# Exploring a minibinder's interface with a bacterial histidine phosphatase family protein

The target is a bacterial histidine phosphatase family protein.

Target sequence: MTKLYLVRHGQDAGHSHENNDPGLSELGHQQAAEMAATLAPLGPLSVIVSPLCRTRETAQPLETAWNVAGDVVPAIREIPSPSNELDQRRQWLRRTMAGTWNDIAQTEPWLLPWRQALLDTLLGAQQDTVVVSHFVAINVAVGSAQNDGRLTLFRPNNCSITIMETDGTNLSLLELGEALETEVG

Starting binder: SNMTYQEEAEQLYDEYEGEFEQMKKNQAEYLKDDLGKTDEEAKEILKDFRPMVVAMMSDVLGSR

This is the structural model for those sequences.
């Protein structure tokens, strides 16, 4: 059994049309440091990280504590969006985001390869691994373990740690990360 | 600009609130029909639907 420590990235620094891949806010960096302090006694472990700036910055305190470099893994990035055009993205979000993967299979089947690549990456872990990723990606993993096809089952807090394990075929949930508080800007 | 994705997601939810309420109803049906929950259990599970969807949209809006 291989343990997976799924971390939602820290709070972002804010965005504009000139910078749509921001790093962490000051609070986000504090959250990442606290997460790293929690995980540090368990390692060093393997680290994989989504390619976005906010996830790479979230991993940095732990990488420093363990003197390791996390592997950038595109498969654990957030659920992709269909278009850069704002109105199409907003319409897609409102249609899709509260639904289920059965609905997605009928209306947005181009998302199924992303979901499968994410799950294959988690199932394929050969050693205990910290996974620095995103909201929907973490919900996909938990939903697979619980046979719950909703896109959102719970709301992991920034830098919360959801603990799962795998035998290479199935995912099991050991502990949900801290959830249920609304974050404000 | 310093608008957070959370602030943008809240504005989006409010703009399309009727559609999100329909999606909440669809999730309630899924919970009962597919996962065997009672009406009361589904209502409890979905009591935080808005903040959960807003948090999800916050992460998704920042992805490309």
């Amino acid at each position: 059994m291989t343990k997976l420590y799924l971390v939602r990235h820290g709070q972002d620094a804010g965005h504009s049309h000139e910078n749509n891949d921001p790093g962490l806010s000051e609070l986000g960096h504090q959250q990442a440091a606290e997460m790293a302090a929690t995980l540090a006694p368990l390692g060093p472990l393997s680290v994989i990280v989504s390619p976005l700036c906010r996830t790479r910055e979230t991993a940095q305190p732990l990488e420093t504590a363990w003197n390791v470099a996390g592997d950038v893994v595109p498969a654990i990035r957030e659920i992709p969006s269909p278009s850069n055009e704002l109105d199409q993205r907003r319409q897609w979000l409102r249609r899709t985001m509260a639904g289920t993967w059965n609905d997605i299979a009928q209306t947005e089947p181009w998302l199924l390869p992303w979901r499968q690549a994410l799950l294959d990456t988690l199932l394929g872990a050969q050693q205990d691994t910290v996974v620095v990723s995103h909201f929907v990606a973490i919900n996909v993993a938990v939903g697979s373990a619980q046979n719950d096809g909703r896109l959102t089952l719970f709301r992991p807090n920034n830098c919360s740690i959801t603990i799962m394990e795998t035998d290479g075929t199935n995912l099991s949930l050991l502990e949900l990360g801290e959830a249920l508080e609304t974050e404000v800007g | 600009s310093n608008m957070t994705y959370q602030e943008e997601a809240e504005q989006l939810y409010d703009e399309y609130e009727g559609e999100f309420e329909q999606m909440k109803k669809n999730q309630a049906e899924y919970l009962k029909d597919d996962l065997g929950k009672t009406d009361e259990e589904a209502k409890e599970i979905l009591k935080d639907f808005r903040p959960m969807v807003v948090a999800m949209m916050s992460d998704v809006l920042g992805s490309r």

Every structure and verdict here reflects a computer model's view of the interface, not a laboratory measurement.

## Helix 1's charged edge and helix 2's contact face

The starting binder is the first incumbent, the design to beat. Its E19 forms a salt bridge with target R94, while its L46 has no steady contact. How does E to F at position 19, with L to F at position 46, look for binding?

Prediction: Poor; binding deteriorates sharply, and no reliable pose emerges. Losing the charge pair is a plausible cause, though neither mutation is tested alone.

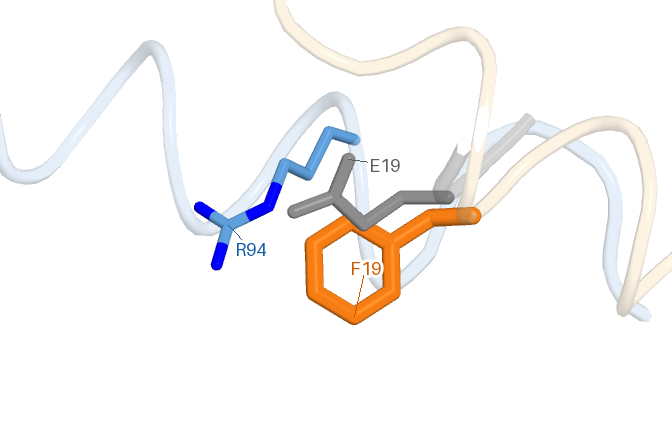
E to F at position 19 beside target R94, overlaid on the incumbent's pose, with the old side chain gray, the new orange and the target blue. Here and below, any dashes link polar atoms that lie close in one sampled model; the text counts only contacts that most of the models share.

Binder S1 has no steady partner, and M56 rests against target M97, F135, V136 and T152. Would dropping a candidate with S to V at position 1 and M to F at position 56 mean missing a better binder?

Prediction: No, drop it; binding declines steeply. V1 grazes target H15, and F56 adds target L93 and L151. These extra contacts do not explain the loss, though a rigid ring may fit less comfortably than flexible methionine.

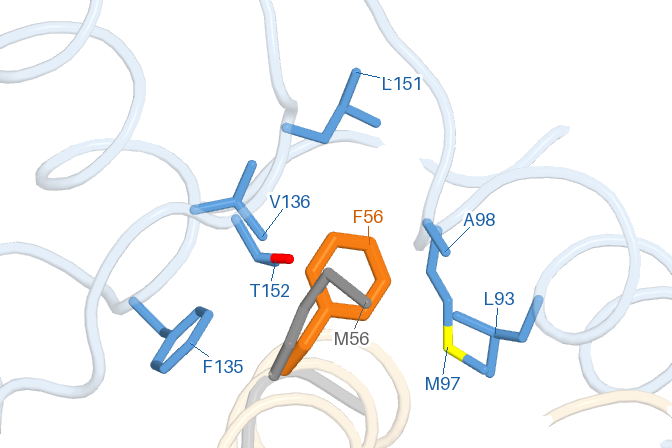
M to F at position 56, among target L93, M97, F135 and L151.

Binder Y16 touches target R94, A55 touches target F135 and R155, and D59 bonds with target R8, H9, R54 and F135. Up, down or flat: where does binding go with Y to H at position 16, A to E at position 55 and D to E at position 59?

Prediction: Far down, with no dependable pose. The longer acid at 59 may disrupt a closely spaced polar network, but the other mutations could also be responsible.

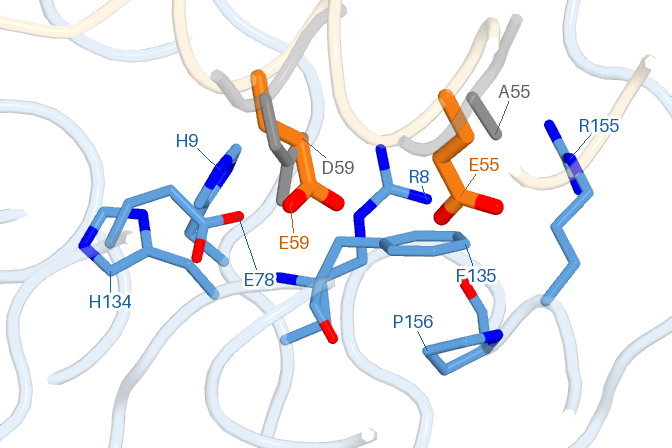
D to E at position 59 and A to E at position 55, overlaid on the incumbent's pose near target R8, H9 and F135.

## The middle of the interface

Binder E8 hydrogen-bonds to target H15, and M23 lies against target R94 and A98. How do E to Q at position 8 and M to R at position 23 look?

Prediction: Promising; binding improves, and this becomes the incumbent. The pose shifts, Q8 has no steady contact, and R23 hydrogen-bonds to the backbone of target R94 while touching R95 and A98. Arginine can donate hydrogen bonds that methionine cannot, which may help, although the two mutations share the credit.

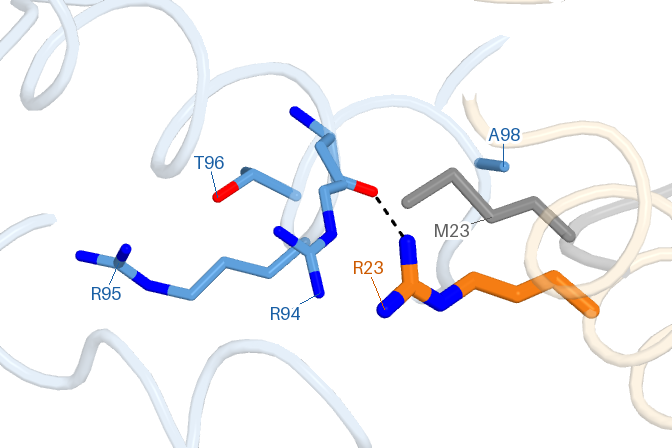
M to R at position 23, beside target R94, R95 and A98.

Binder Y16 meets target R94, M52 meets target T152 and R155, and M56 occupies the target pocket around M97 and F135. Would skipping Y to D at position 16, M to Q at position 52 and M to W at position 56 forfeit a better binder?

Prediction: No; binding declines greatly, and the binder cannot be placed with confidence. Tryptophan may overfill the pocket, though three simultaneous mutations obscure the cause.

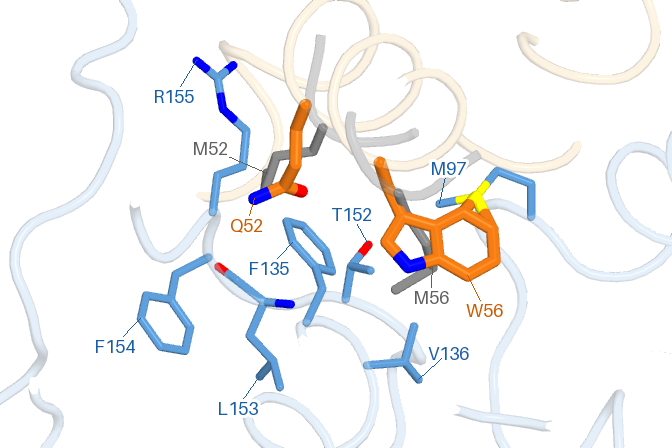
M to W at position 56 and M to Q at position 52, near target M97, F135 and T152.

Binder Q27 hydrogen-bonds to the backbone of target A98 and leans on R150. Does Q to N at position 27 send binding up, down or nowhere?

Prediction: Up, and N27 joins the incumbent. It keeps both contacts, while binder D59 regains hydrogen bonds to target H9 and F135, and V60 regains target I79. Some packing is lost elsewhere, but the shorter amide may let helix 2 settle better.

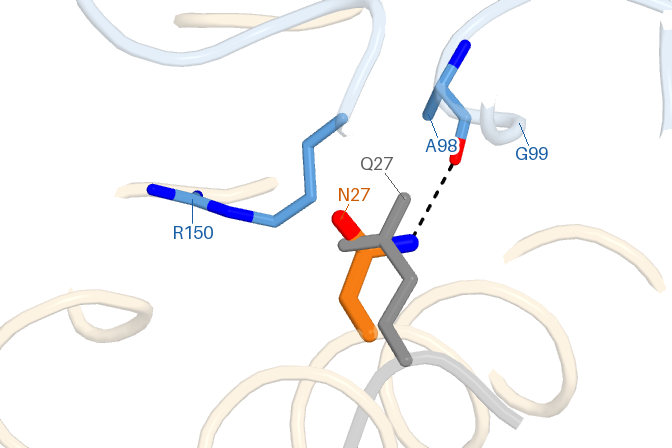
Q to N at position 27, beside target A98, G99 and R150.

## Along helix 1

Binder Y16 lies against target R94. How does Y to F at position 16 look?

Prediction: Unremarkable; binding is about unchanged, and the incumbent stays. F16 still meets target R94, suggesting that the hydroxyl is dispensable.

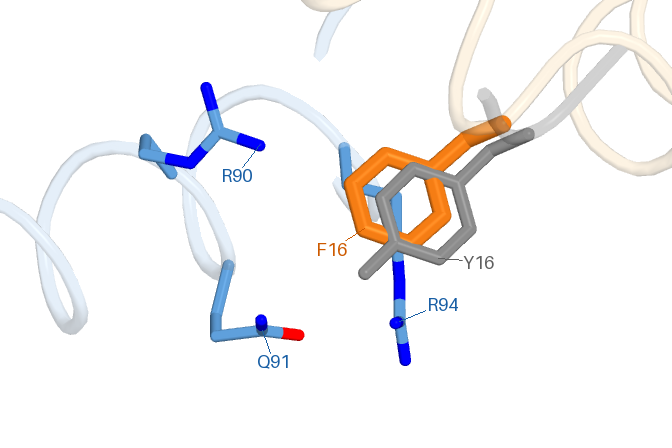
Y to F at position 16, near target R90, Q91 and R94.

Binder Q8 only brushes target H17 and R90. Would leaving out Q to R at position 8 cost us a better binder?

Prediction: No, it binds about the same. Binder R8 merely skims target L86 and R90, so this position seems peripheral.

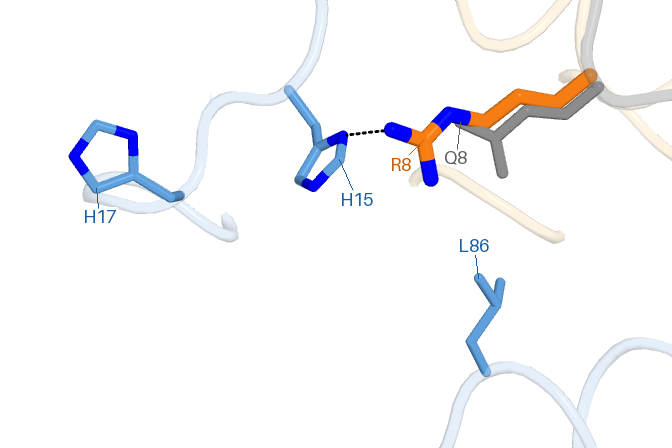
Q to R at position 8, near target H15, H17 and L86.

Binder E19 pairs with target R94, N27 bonds to the backbone of target A98, and L46 grazes target R150. Up, down or flat: what follows from E to H at position 19, N to H at position 27 and L to H at position 46?

Prediction: Sharply down, without a reliable pose. Histidine cannot replace glutamate's negative charge, so the salt bridge is again a suspect, though position 46 changes in both candidates that remove it.

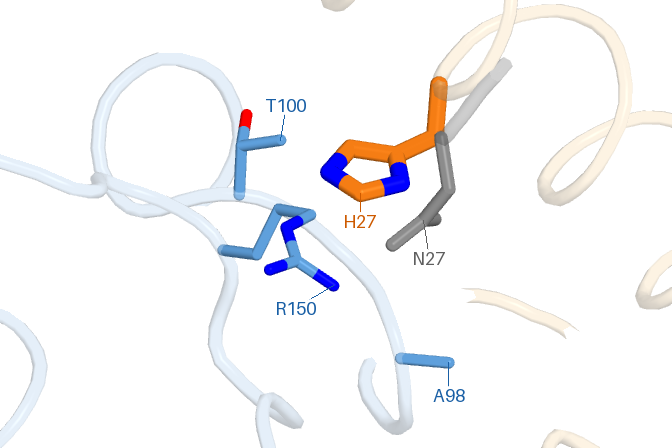
N to H at position 27, overlaid on the incumbent's pose near target A98, T100 and R150.

Binder Y5 hydrogen-bonds to the target backbone at S16 and N19, while Y16 touches target R94. How does Y to F at both positions 5 and 16 look?

Prediction: Unremarkable, with binding much the same, so the incumbent keeps its tyrosines. F5 now rests on target D12, G14 and H15, and F16 retains target R94. New packing may offset the lost hydrogen bonds.

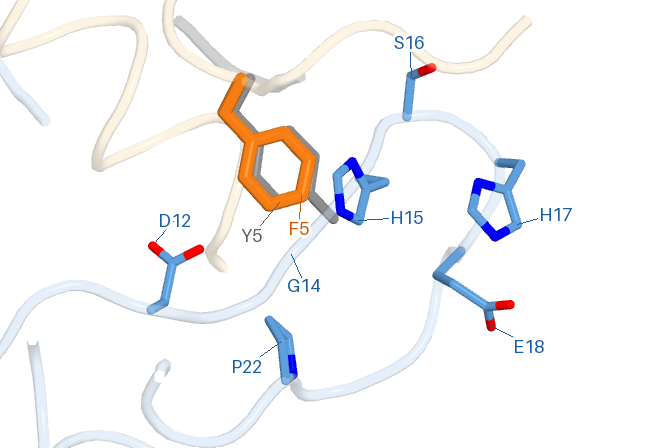
Y to F at position 5, near target D12, G14, H15 and S16.

## Both helices and the C-terminal tip

Binder E15 forms a salt bridge with target R90, and F49 covers target A98. Would discarding E to R at position 15 with F to N at position 49 mean missing an improvement?

Prediction: No; binding falls heavily, and the pose is uncertain. Arginine could repel target R90, and asparagine removes a large hydrophobic surface. Either might account for the fall.

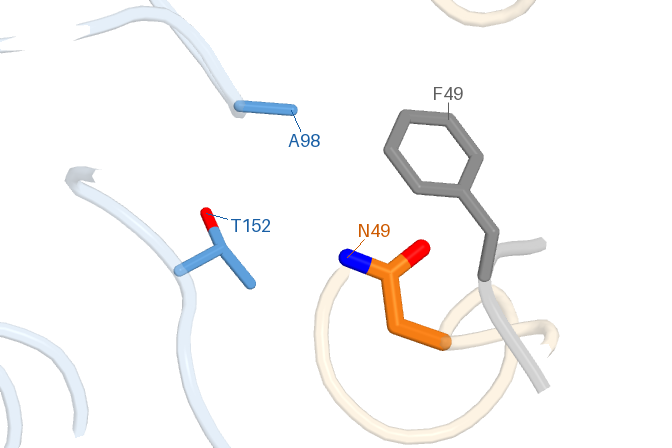
F to N at position 49, overlaid on the incumbent's pose near target A98 and T152.

The binder's last residue, R64, touches target N20. Is binding up, down or flat with R to K at position 64?

Prediction: Flat. Lysine keeps the contact and the positive charge, so the target probably sees little difference.

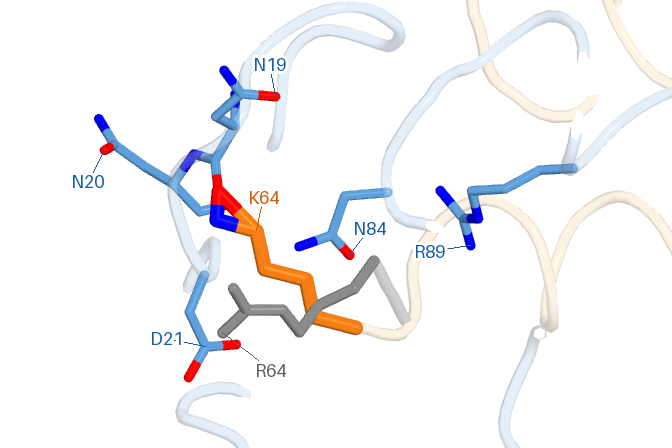
R to K at position 64, near target N20, N84 and R89.

Binder Y30 bonds to the backbone of target G149 and touches T100 and R150. Binder L46 brushes target R150, and V60 nestles among target E78, I79, W92 and L93. How do Y to N at position 30, L to F at position 46 and V to I at position 60 look?

Prediction: Poor; binding deteriorates greatly. N30 has no steady contact, F46 remains marginal, and I60 additionally reaches target M97 and V136. Losing the tyrosine's grip is a likely contributor, though crowding at 60 is also possible.

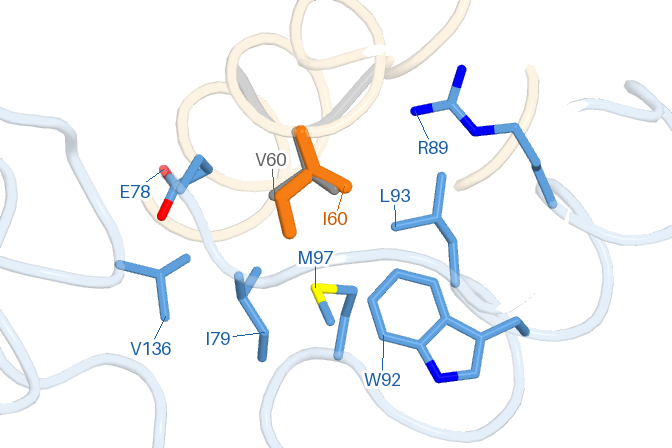
V to I at position 60, among target I79, W92, L93, M97 and V136.

Binder L12 sits against target R90 and L93, while N27 engages target A98 and R150. Would passing over L to Y at position 12 with N to W at position 27 lose a better binder?

Prediction: No, drop it; binding is far weaker. Y12 hydrogen-bonds to target R90 and R94 but leaves L93, and W27 loses the bond to target A98. Binder E15 also loses its salt bridge, suggesting that the larger rings displace useful interactions.

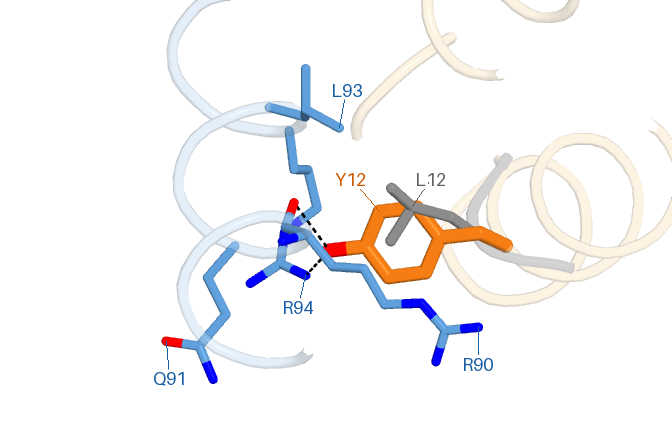
L to Y at position 12, beside target R90, L93 and R94.

Binder L61 touches target L93, and its backbone hydrogen-bonds to target R89. Up, down or flat for L to I at position 61?

Prediction: Flat, so leucine stays. I61 preserves both interactions, as might be expected of a similarly sized hydrophobic residue.

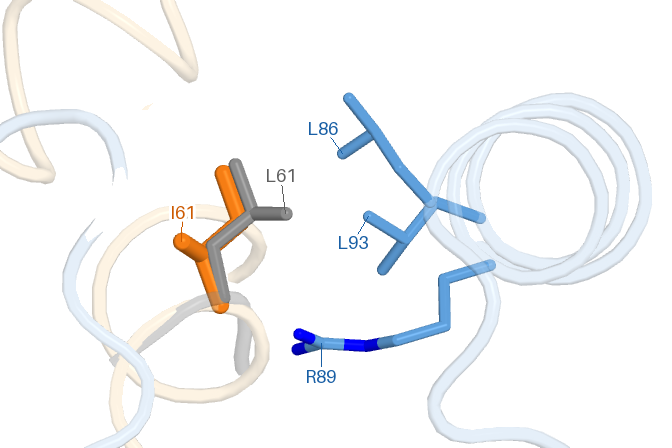
L to I at position 61, near target L86, R89 and L93.

## The central pocket and the binder's ends

Binder Y5 bonds to the target backbone at S16 and N19, Y16 meets target R94, and M56 contacts target M97, F135, V136, N139, L151 and T152. How does Y to F at positions 5 and 16, plus M to Q at position 56, look?

Prediction: Promising; binding improves, and all three enter the incumbent. F5 rests on target D12, G14 and P22, and F16 stays on target R94. Q56 keeps much of methionine's packing and adds hydrogen bonds to target T152 and the backbone of A98. The two phenylalanines alone are neutral on the same incumbent, which points to Q56. Its amide probably satisfies polar groups in an otherwise greasy pocket.

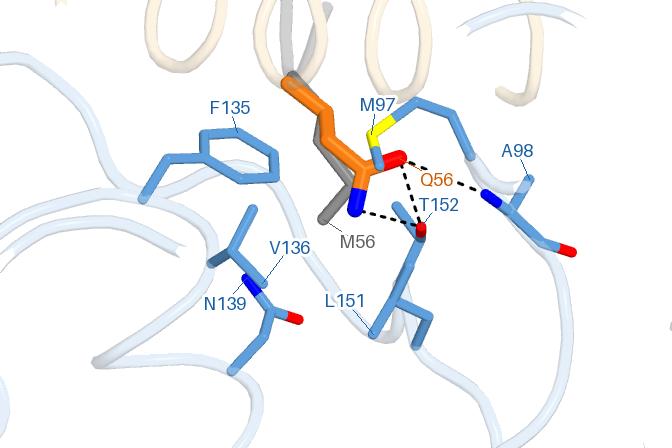
M to Q at position 56, among target M97, A98, F135 and T152.

Binder F5 lies on target D12, G14 and P22, while R64 only skims target N20, R77, S81, N84 and R89. Would omitting F to Y at position 5 with R to M at position 64 mean missing a better binder?

Prediction: No, it binds about the same. Y5 keeps the same partners and M64 touches target N20, so neither the hydroxyl nor the terminal side chain's charge seems important.

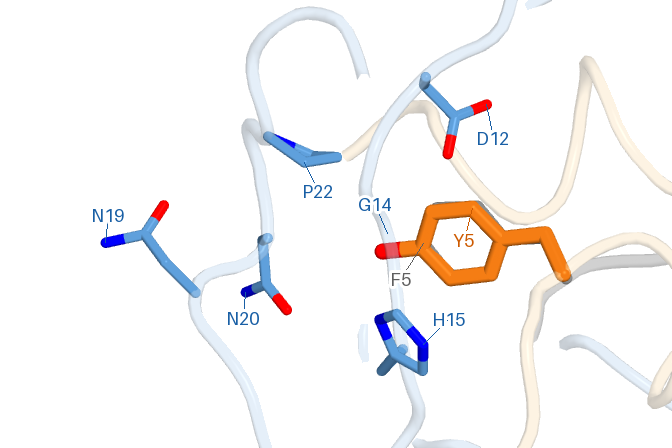
F to Y at position 5, near target D12, G14 and P22.

Binder N2 touches target H15, Y30 holds target G149 and R150, and Q56 bonds to target A98 and T152. Is binding up, down or flat with N to L at position 2, Y to L at position 30 and Q to R at position 56?

Prediction: Far down, with no trustworthy pose. Arginine may be too long and charged for the pocket, and leucine lacks tyrosine's ring and hydroxyl, but their effects cannot be separated.

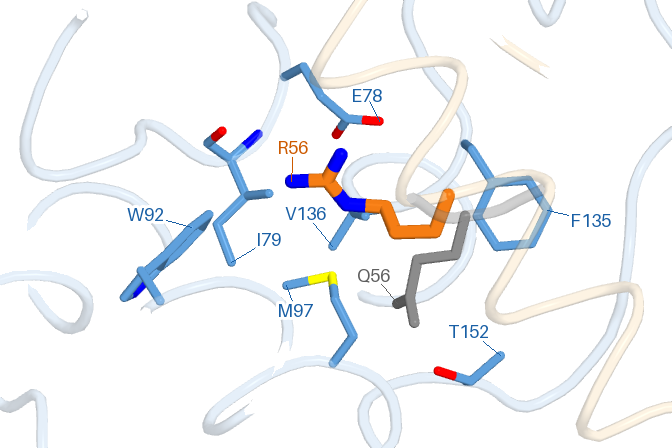
Q to R at position 56, overlaid on the incumbent's pose near target M97, F135, V136 and T152.

## The whole interface

The last incumbent is the best design overall, with a confidently modelled interface and far better predicted binding than the start. It carries Y to F at positions 5 and 16, E to Q at position 8, M to R at position 23, Q to N at position 27 and M to Q at position 56.

Final binder: SNMTFQEQAEQLYDEFEGEFEQRKKNNAEYLKDDLGKTDEEAKEILKDFRPMVVAQMSDVLGSR

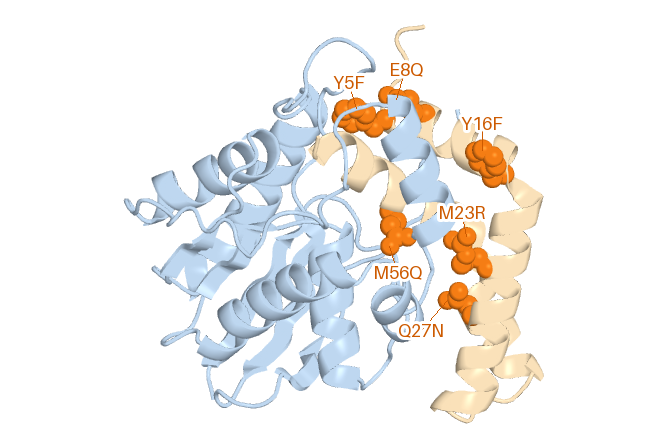
The final complex, with the target pale blue, the binder pale orange and side chains that differ from the start as orange spheres.

The predictions most clearly favor well-sized amides near the backbone of target A98: asparagine at binder position 27 and glutamine at 56, which also bonds to target T152. Arginine at 23 reaches the neighboring target backbone, although its gain comes paired with Q8.

Around this center, the favored designs keep acids at 15 and 19 for target R90 and R94, aspartate at 59 for target R8 and H9, and tyrosine at 30 for target G149 and R150. Hydrophobic binder residues L12, F49 and V60 cover target L93, A98 and their neighbors. Support for these choices is less direct, resting on contacts and combined mutations. Binder positions 5, 8, 16, 61 and 64 tolerate at least some substitution.

The predictions disfavor candidates that remove those acids or Y30, put bulky rings at 12, 27 or 56, or place arginine at 56. Against this target, they favor snug side chains with well-placed hydrogen bonds over added bulk.